# Substitutions in a minibinder against a C40 family peptidase

The target is a C40 family peptidase from Comamonadaceae, possibly a single domain of a larger protein.

Target sequence: MTQAEQIVASARKAIGTKWVHQGRSEDGLDCAGLVIKIGNELGLLDWDIKDYERKASMSAMLDICREHLTEIPRVALQPGDLVVLRFKDTNHIGIIGDYPHGGLSIIHAQATAPRRVGENRFCDDWMKLIGCRLAGCFRFPERVR

Starting binder, 81 residues: NEFREELRDLDPYELDLLLQALYRILLGEPEDEEMAAEIRKNFAEAAKKNPDVRKAYDVYSEAKKKFSKEEIEKAVDEIYQ

Co-folded model of the target and the binder:
């Protein structure tokens, strides 16, 4: 399996996990927690934000992503990549997957209903439906193991 | 539950679209009526252009007519148990 396939498979295994503020385990995850858990499990990341605030600013999340991940243009998105979404008062991160009918999906832990990890179609229509815009696109570092 | 039967033909992503719409438009999830109105408009517009959205939109539209808020909420809760 490619690294991208492993990331998506691990993210899909987490579907149904309840959203818990600062959650980092099978018992609960927040949006950053899902990404950190997968990154650590696959040896792609070895850090965590211990004092993550629920209301983390958009610039703080983007700065952290830029420090630890490779920023990519939207046109380069592929399964296994990451997207940062901007809502009115908060930011959000999710993992890109392959959509069964073509295109992309997002696998993410949602603080709003249904308050758990799920997978939605990732497209402009979906972002408008939930009230957000795309703020940045990122890629995990390549595993050297 | 009769509402759950309406969901049988939806694939996982169509179902997620429907559930997102139900939470934001009908089940009181949005705190902002202006945002809820925008979401209703965007859902209807997307349904005209995108068959996946159209299928979810048709179920949403019939659910509004056939089922009470309480019936829809119960079925949604059962899906997420």
């Amino acid at each position: 399996m490619t690294q991208a396939e492993q990331i998506v498979a691990s993210a899909r295994k987490a579907i149904g996990t309840k959203w818990v503020h600062q959650g980092r385990s099978e018992d609960g995850l927040d949006c950053a927690g899902l990404v950190i858990k997968i990154g650590n499990e696959l040896g792609l990341l070895d850090w965590d934000i211990k004092d993550y605030e629920r209301k983390a600013s958009m610039s703080a999340m983007l700065d952290i992503c830029r420090e630890h991940l490779t920023e990519i243009p939207r046109v380069a998105l592929q399964p296994g990549d990451l997207v940062v979404l901007r809502f009115k008062d908060t930011n959000h991160i999710g993992i890109i997957g392959d959509y069964p009918h073509g295109g992309l999906s997002i696998i993410h832990a949602q603080a709003t209903a249904p308050r758990r990890v799920g997978e939605n179609r990732f497209c402009d229509d979906w972002m408008k439906l939930i009230g957000c815009r795309l703020a940045g696109c990122f890629r995990f570092p390549e595993r050297v193991r | 539950n009769e509402f759950r039967e309406e969901l049988r033909d939806l694939d996982p992503y169509e179902l997620d679209l429907l559930l997102q719409a139900l939470y934001r438009i009908l089940l009181g999830e949005p705190e902002d009526e202006e945002m809820a109105a925008e979401i209703r408009k965007n859902f209807a517009e997307a349904a005209k252009k995108n068959p996946d959205v159209r299928k979810a939109y048709d179920v949403y539209s019939e659910a509004k007519k056939k089922f009470s808020k309480e019936e829809i909420e119960k079925a949604v809760d059962e899906i997420y148990q």

The site in the starting model includes a target helix carrying D125, K128, L129 and I130, the strand residues Y99, Q110, R116, E119 and R121, and a loop carrying A113 and P114. The binder meets this mix of charged, polar and nonpolar groups mainly with its helices 2 and 3. All structures and binding effects here are computed rather than measured, and may be mistaken. Each mutant is made from the best design so far and compared with it, and every substitution is in the binder.

1. E29->P. Binder E29 sits in a loop and rests against target A113. Upon this substitution, the complex is predicted to form less readily, so the starting design stays. The mutant has no reliable placement on the target. Proline restricts the backbone and may force the loop into an unsuitable shape.

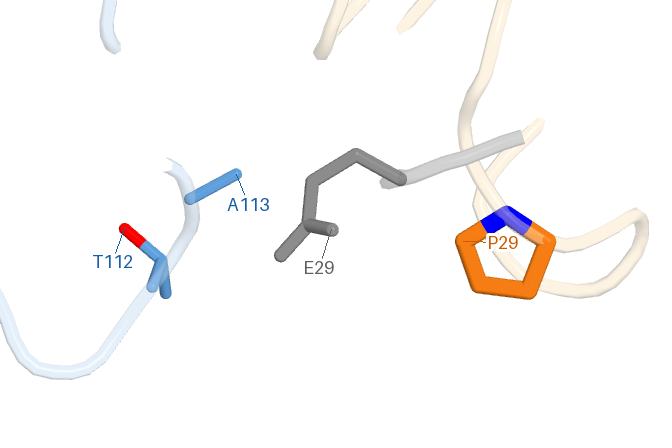
E29->P laid onto the earlier design's pose, with the old side chain gray, the new one orange, and target T112 and A113 blue. Throughout, dashed lines are the polar contacts of just the one model drawn; the text goes by what most predictions agree on, which may be fewer bonds.

2. N42->E. Binder N42, in helix 3, lies against target K128. Against the best design so far, this substitution is predicted to leave a poorer binder, and it is dropped. A glutamate could in principle pair with the lysine, but no dependable complex emerges to show such a pair. A nearby opposite charge is apparently not enough.

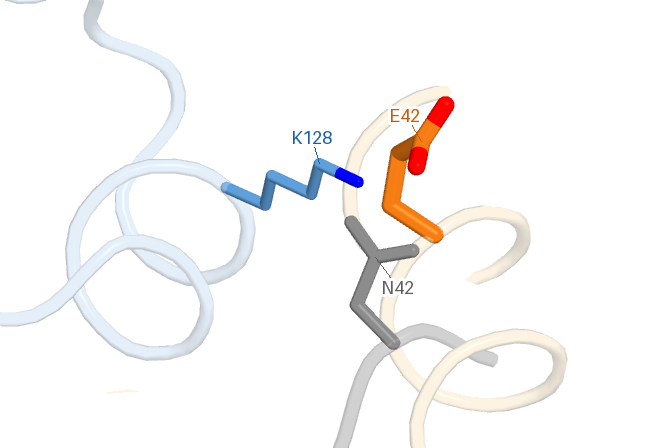
N42->E, shown with target K128.

3. R24->Y. Binder R24, in helix 2, hydrogen bonds to target T112 and leans on target I130. Here the substitution lowers predicted binding, so arginine stays. The mutant's position is too uncertain to read contacts from. In this starting interface, a rigid ring may be unable to reproduce the contacts of the long, flexible arginine.

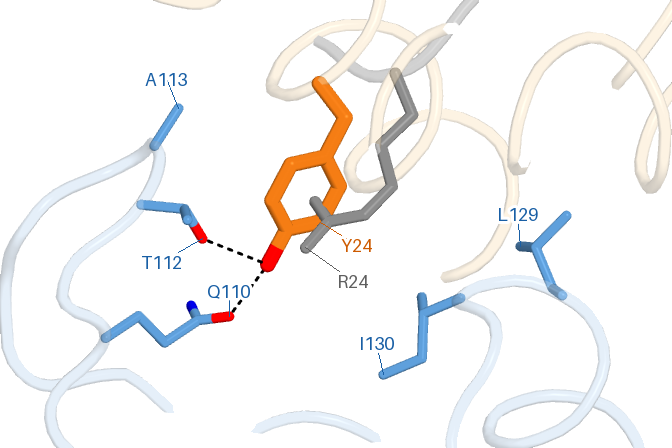
R24->Y, shown with target Q110, T112, A113, L129 and I130.

4. N42->S. This shortens the helix 3 side chain that touches target K128. In this binder, the substitution reduces modelled binding and is discarded. The model settles on no clear binding mode. Since both serine and the longer, charged glutamate fare worse, the size and amide group of asparagine may be what suits this spot.

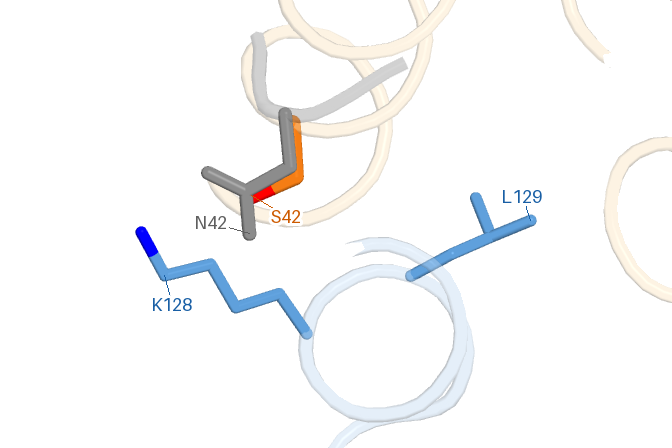
N42->S, shown with target K128 and L129.

5. R24->P + E29->L. Binder R24 contacts target T112 and I130 from helix 2, while loop residue E29 touches target A113. The prediction is that the pair may render the binder less potent at binding the target, and neither is kept. No trustworthy pose results. Proline lacks the backbone NH that a helix uses for hydrogen bonding, which makes it a suspect, but its effect cannot be separated from the leucine's.

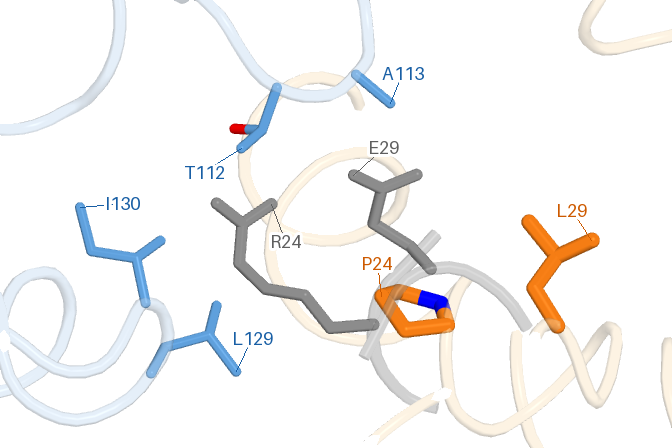
R24->P + E29->L laid onto the earlier design's pose, with target T112, A113, L129 and I130.

6. I39->H. Binder I39, in helix 3, makes a nonpolar contact with target L129. Think of this substitution as a downgrade to predicted binding, which leaves isoleucine in place. Where the mutant sits is unresolved. A polar imidazole is probably a poor partner for this hydrophobic stretch of the target helix.

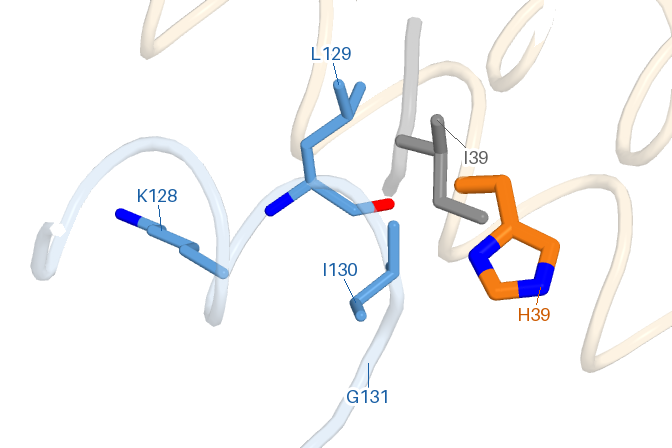
I39->H, shown with target K128, L129, I130 and G131.

7. F43->Q. Binder F43, one turn further along helix 3, also presses on target L129. Upon the change to glutamine, the complex is expected to form less readily, and the mutant is set aside. It cannot be placed with confidence. The likely cost is trading a broad nonpolar ring for an amide, to which a leucine side chain offers no hydrogen bond.

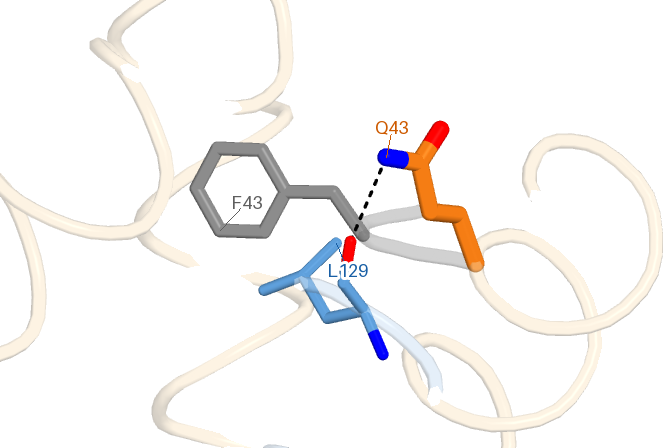
F43->Q, shown with target L129.

8. D11->E + D16->T. Binder loop residue D11 touches target H101, and D16 in helix 2 only grazes target E119 and N120. Compared with the best design so far, the pair is predicted to give a poorer binder, so both aspartates stay. There are no reliable contacts to explain this. Threonine branches close to the backbone and may weaken helix 2, though either substitution could be responsible.

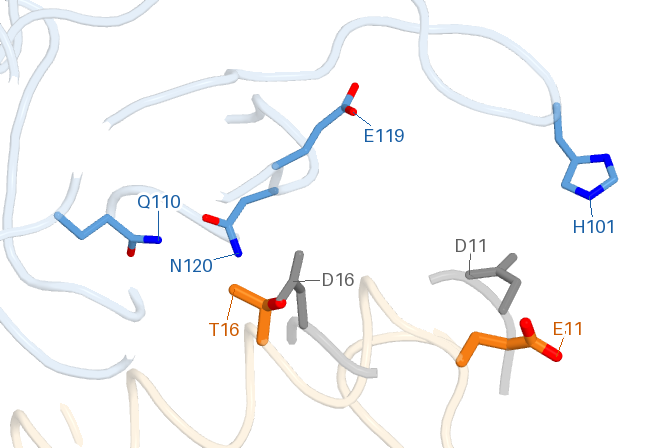
D11->E + D16->T, shown with target H101, Q110, E119 and N120.

9. F43->L. The helix 3 ring that meets target L129 gives way to a smaller aliphatic side chain. Here the substitution lowers computed binding, and phenylalanine is retained. The bound arrangement is again uncertain. Taken with the glutamine mutant, this suggests that the position needs the size or flat shape of the ring as well as nonpolar character.

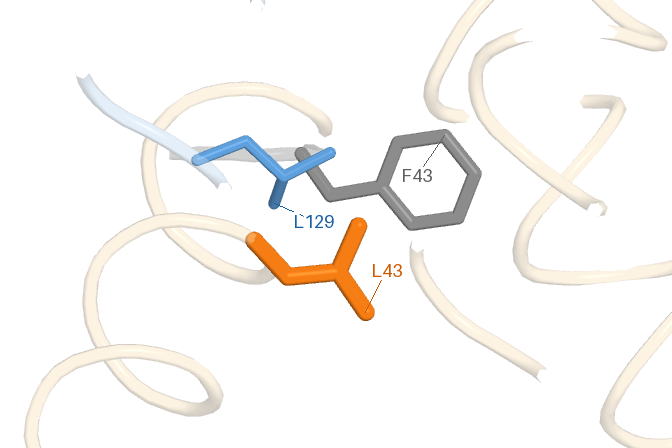
F43->L, shown with target L129.

10. N42->G + Y80->R. Binder N42 touches target K128. Binder Y80, in helix 5, lies against target P114 and R116 and has a backbone hydrogen bond with the latter. In this binder, the pair reduces predicted binding, so the starting design still stands. No convincing complex is modelled. Glycine may loosen helix 3, and the new arginine may be repelled by target R116, but this mutant cannot distinguish the two.

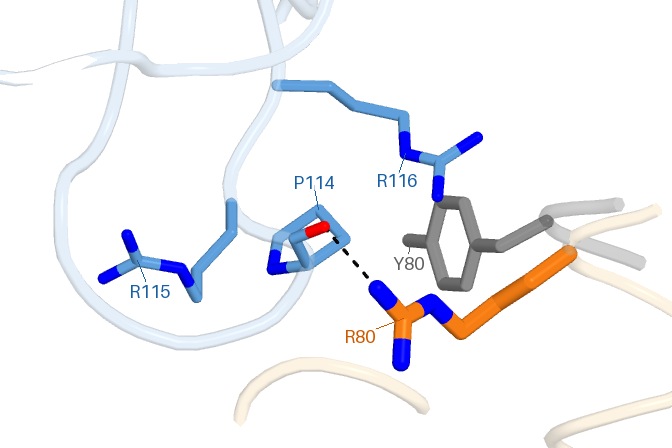
Y80->R, shown with target P114, R115 and R116.

11. D16->E + A46->L. Binder D16 has only marginal contact with target E119 and N120, and A46 in helix 3 touches target D125. By prediction, the pair may render the binder more potent at binding the target, and both are carried forward. E16 hydrogen bonds to target N120 and lies along N120 and R121, while L46 spreads over target D125, K128 and L129. Elsewhere, binder E45 gains a salt bridge with target K128, binder P12 meets target H101, and binder Y13 trades target Y99 for C123. Both longer side chains seem to span gaps that the shorter ones leave open, though neither can be credited alone.

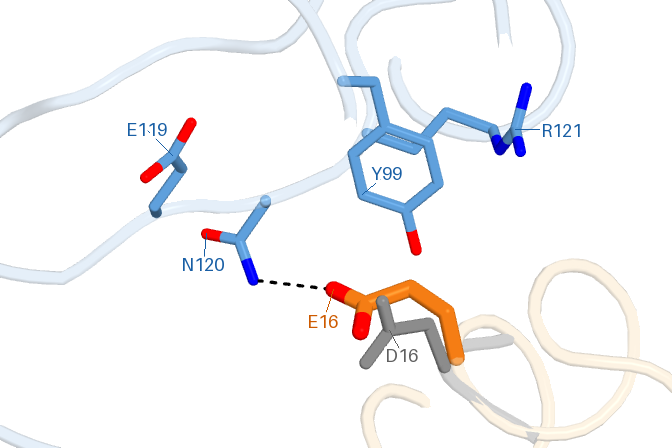
D16->E, with the old binder laid onto the new pose, beside target Y99, E119, N120 and R121.

12. V53->I. Binder V53, in helix 4, scarcely reaches target D125. Think of this substitution as an upgrade to modelled binding, making the mutant the best design so far. I53 now rests against target D125, and binder N42 gains contact with target L129. Binder Y13 leaves target C123, and binder N50 loses a hydrogen bond to target D125. The extra carbon probably fills a small gap while preserving valine's branched, nonpolar character.

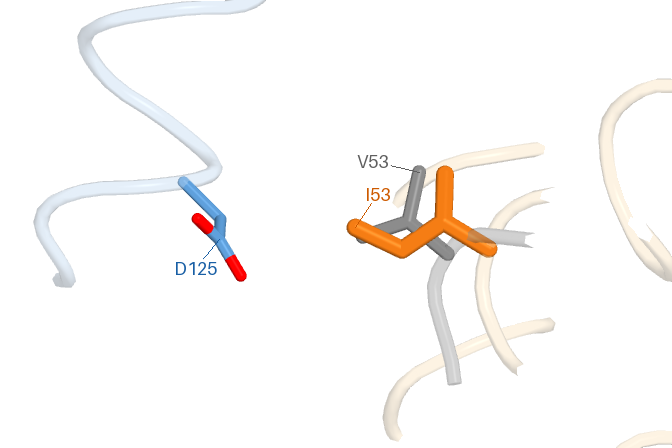
V53->I, shown with target D125.

13. Q20->N + R24->Y. In the current model, binder Q20 in helix 2 just brushes target N120, W126 and L129, while R24 hydrogen bonds to target Q110 and touches target I130. Upon these substitutions, the complex is predicted to form about as readily, so the best design so far is unchanged. N20 hydrogen bonds to target N120 and W126. Y24 keeps the bond to target Q110, contacts T112 and bonds to the backbone of A113, and binder M35 reaches target I130. The new hydrogen bonds may only repay the cost of removing water from polar groups. Tyrosine is tolerated here, unlike in mutant 3, perhaps because of N20 or the substitutions kept since.

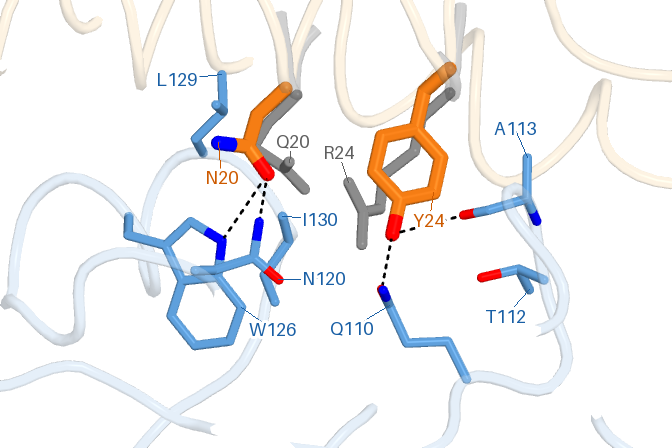
Q20->N + R24->Y, shown with target Q110, T112, A113, N120, W126, L129 and I130.

14. F43->Q. Binder F43 still sits against target L129, now with binder L46 beside it. Against the best design so far, this substitution is predicted to leave a far poorer binder, and it is rejected. As in mutant 7, no credible pose remains. The added packing nearby apparently cannot stand in for the ring.

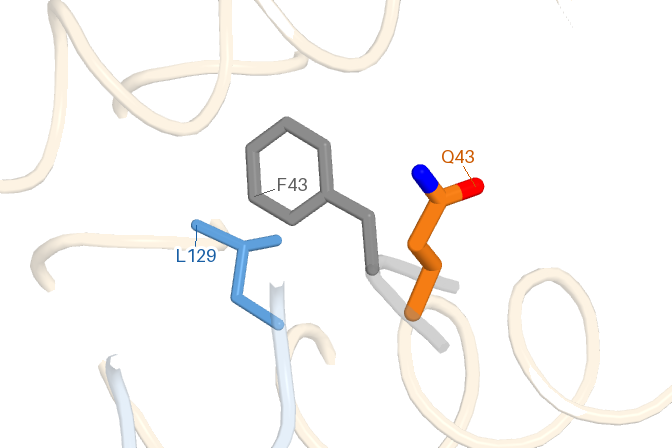
F43->Q, shown with target L129.

15. Y13->W. Binder Y13, in helix 2, now lies against target R121 and D125 and hydrogen bonds to the aspartate. Here the substitution raises predicted binding and is kept. W13 contacts target R121, C123 and W126. Binder E16 gains hydrogen bonds to target Y99 and the backbone of R121, and binder Q20 gains one to target W126, although binder R24 leaves target I130. The larger indole likely covers this patch more fully and may seat helix 2 so that its polar residues find partners.

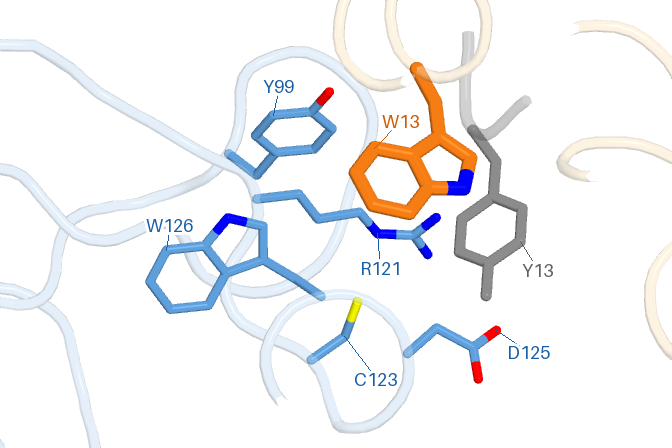
Y13->W, shown with target Y99, R121, C123, D125 and W126.

16. E38->T + N42->H. In helix 3, binder E38 skims target G131, while N42 hydrogen bonds to the backbone of target K128 and L129 and touches the leucine. In this binder, the pair sharply reduces computed binding, and neither is kept. T38 has no stable contact, and H42 touches target K128 and bonds to its backbone but loses L129. The binder shifts: its W13 moves from target C123 and W126 to P100 and N120, its P12 leaves target H101, and its L17 meets target L129. A bulkier histidine may disturb the fit between the helices, consistent with the other losses at position 42, but threonine could also contribute.

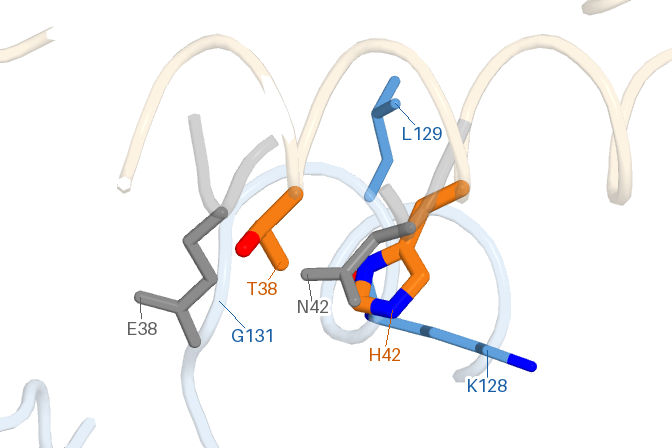
E38->T + N42->H, shown with target K128, L129 and G131.

17. Y23->T + I39->L. Binder Y23, in helix 2, makes only glancing contact with target A113 and P114, and I39 rests on target L129. As modelled, the pair may render the binder more potent at binding the target, and both are adopted. The pose shifts, with T23 against target A113 and L39 against target I130. Binder R24 gives up target Q110 to contact I130 and bond to its backbone, and binder E31 reaches target K88. Binder P12 and W13 lose target H101 and W126, respectively. A smaller residue at 23 and a reshaped but still nonpolar one at 39 may let the binder settle more snugly, though their separate shares are unknown.

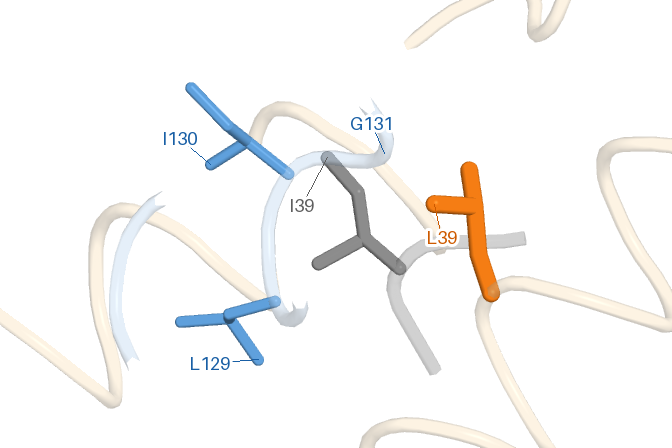
I39->L, shown with target L129, I130 and G131.

18. P30->E + S68->T. Both residues lie in binder loops, and neither has a lasting contact with the target. Think of this pair as a large downgrade to predicted binding, so it is not carried forward. The new residues make no lasting contact either. Elsewhere, binder E16 and Q20 lose their hydrogen bonds to target Y99 and W126, and binder R24 stops packing against target I130. Binder W13, L17 and E29 gain contact with target W126, L129 and T112, respectively. Direct contacts do not explain the loss; altered loop shape or stiffness may disturb the interface from a distance.

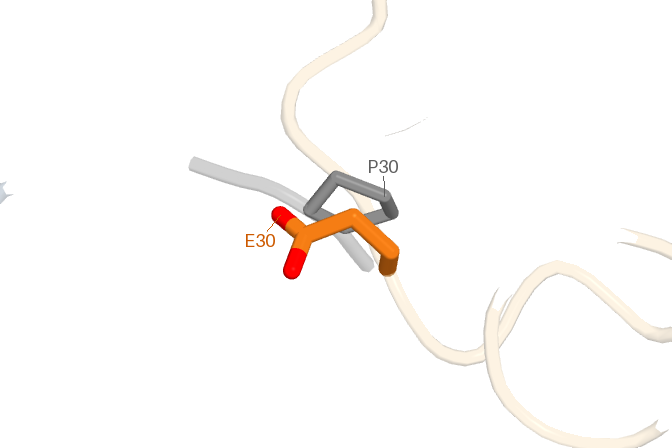
P30->E, with no target residue close enough to be drawn.

The best design overall is mutant 17, which carries Y13->W + D16->E + Y23->T + I39->L + A46->L + V53->I. It is predicted to bind far better than the starting design, and its interface is modelled with confidence.

Final sequence: NEFREELRDLDPWELELLLQALTRILLGEPEDEEMAAELRKNFAELAKKNPDIRKAYDVYSEAKKKFSKEEIEKAVDEIYQ

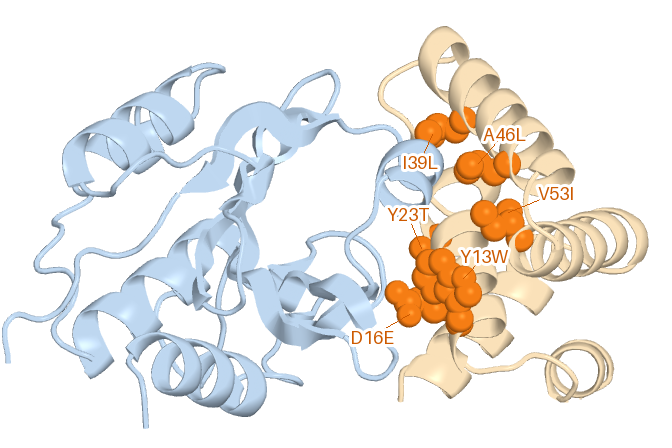
The whole final complex, with the target pale blue, the binder pale orange, and side chains that differ from the start as orange spheres.

The predictions favor a binder that covers the target helix from D125 to I130 with sizeable nonpolar side chains. Binder F43 on target L129 is the clearest case, since neither glutamine nor leucine replaces it. Binder I53 on target D125 helps on its own, while binder L39 and L46 each arrive as half of a favorable pair. Beside them, the models favor asparagine at binder position 42, bonded to the backbone of target K128, and they show binder E45 pairing with that lysine's charge.

On helix 2, the predictions favor a large aromatic at position 13, against target R121 and C123. Glutamate at 16, bonded to target Y99, N120 and R121, and a small threonine at 23 on target A113 are supported only by paired substitutions. Binder Q20 and R24 add hydrogen bonds to target W126 and the backbone of I130. The acidic binder residues E31, D32 and E34 gather around target K88, and binder Y80 covers target P114, though none of these four is tested alone.

The predictions argue against polar side chains at binder positions 39 and 43, and against replacing N42. They also suggest caution with adding or removing proline between positions 24 and 30, since every mutant that does so fares worse, even where the residue has no steady contact with the target.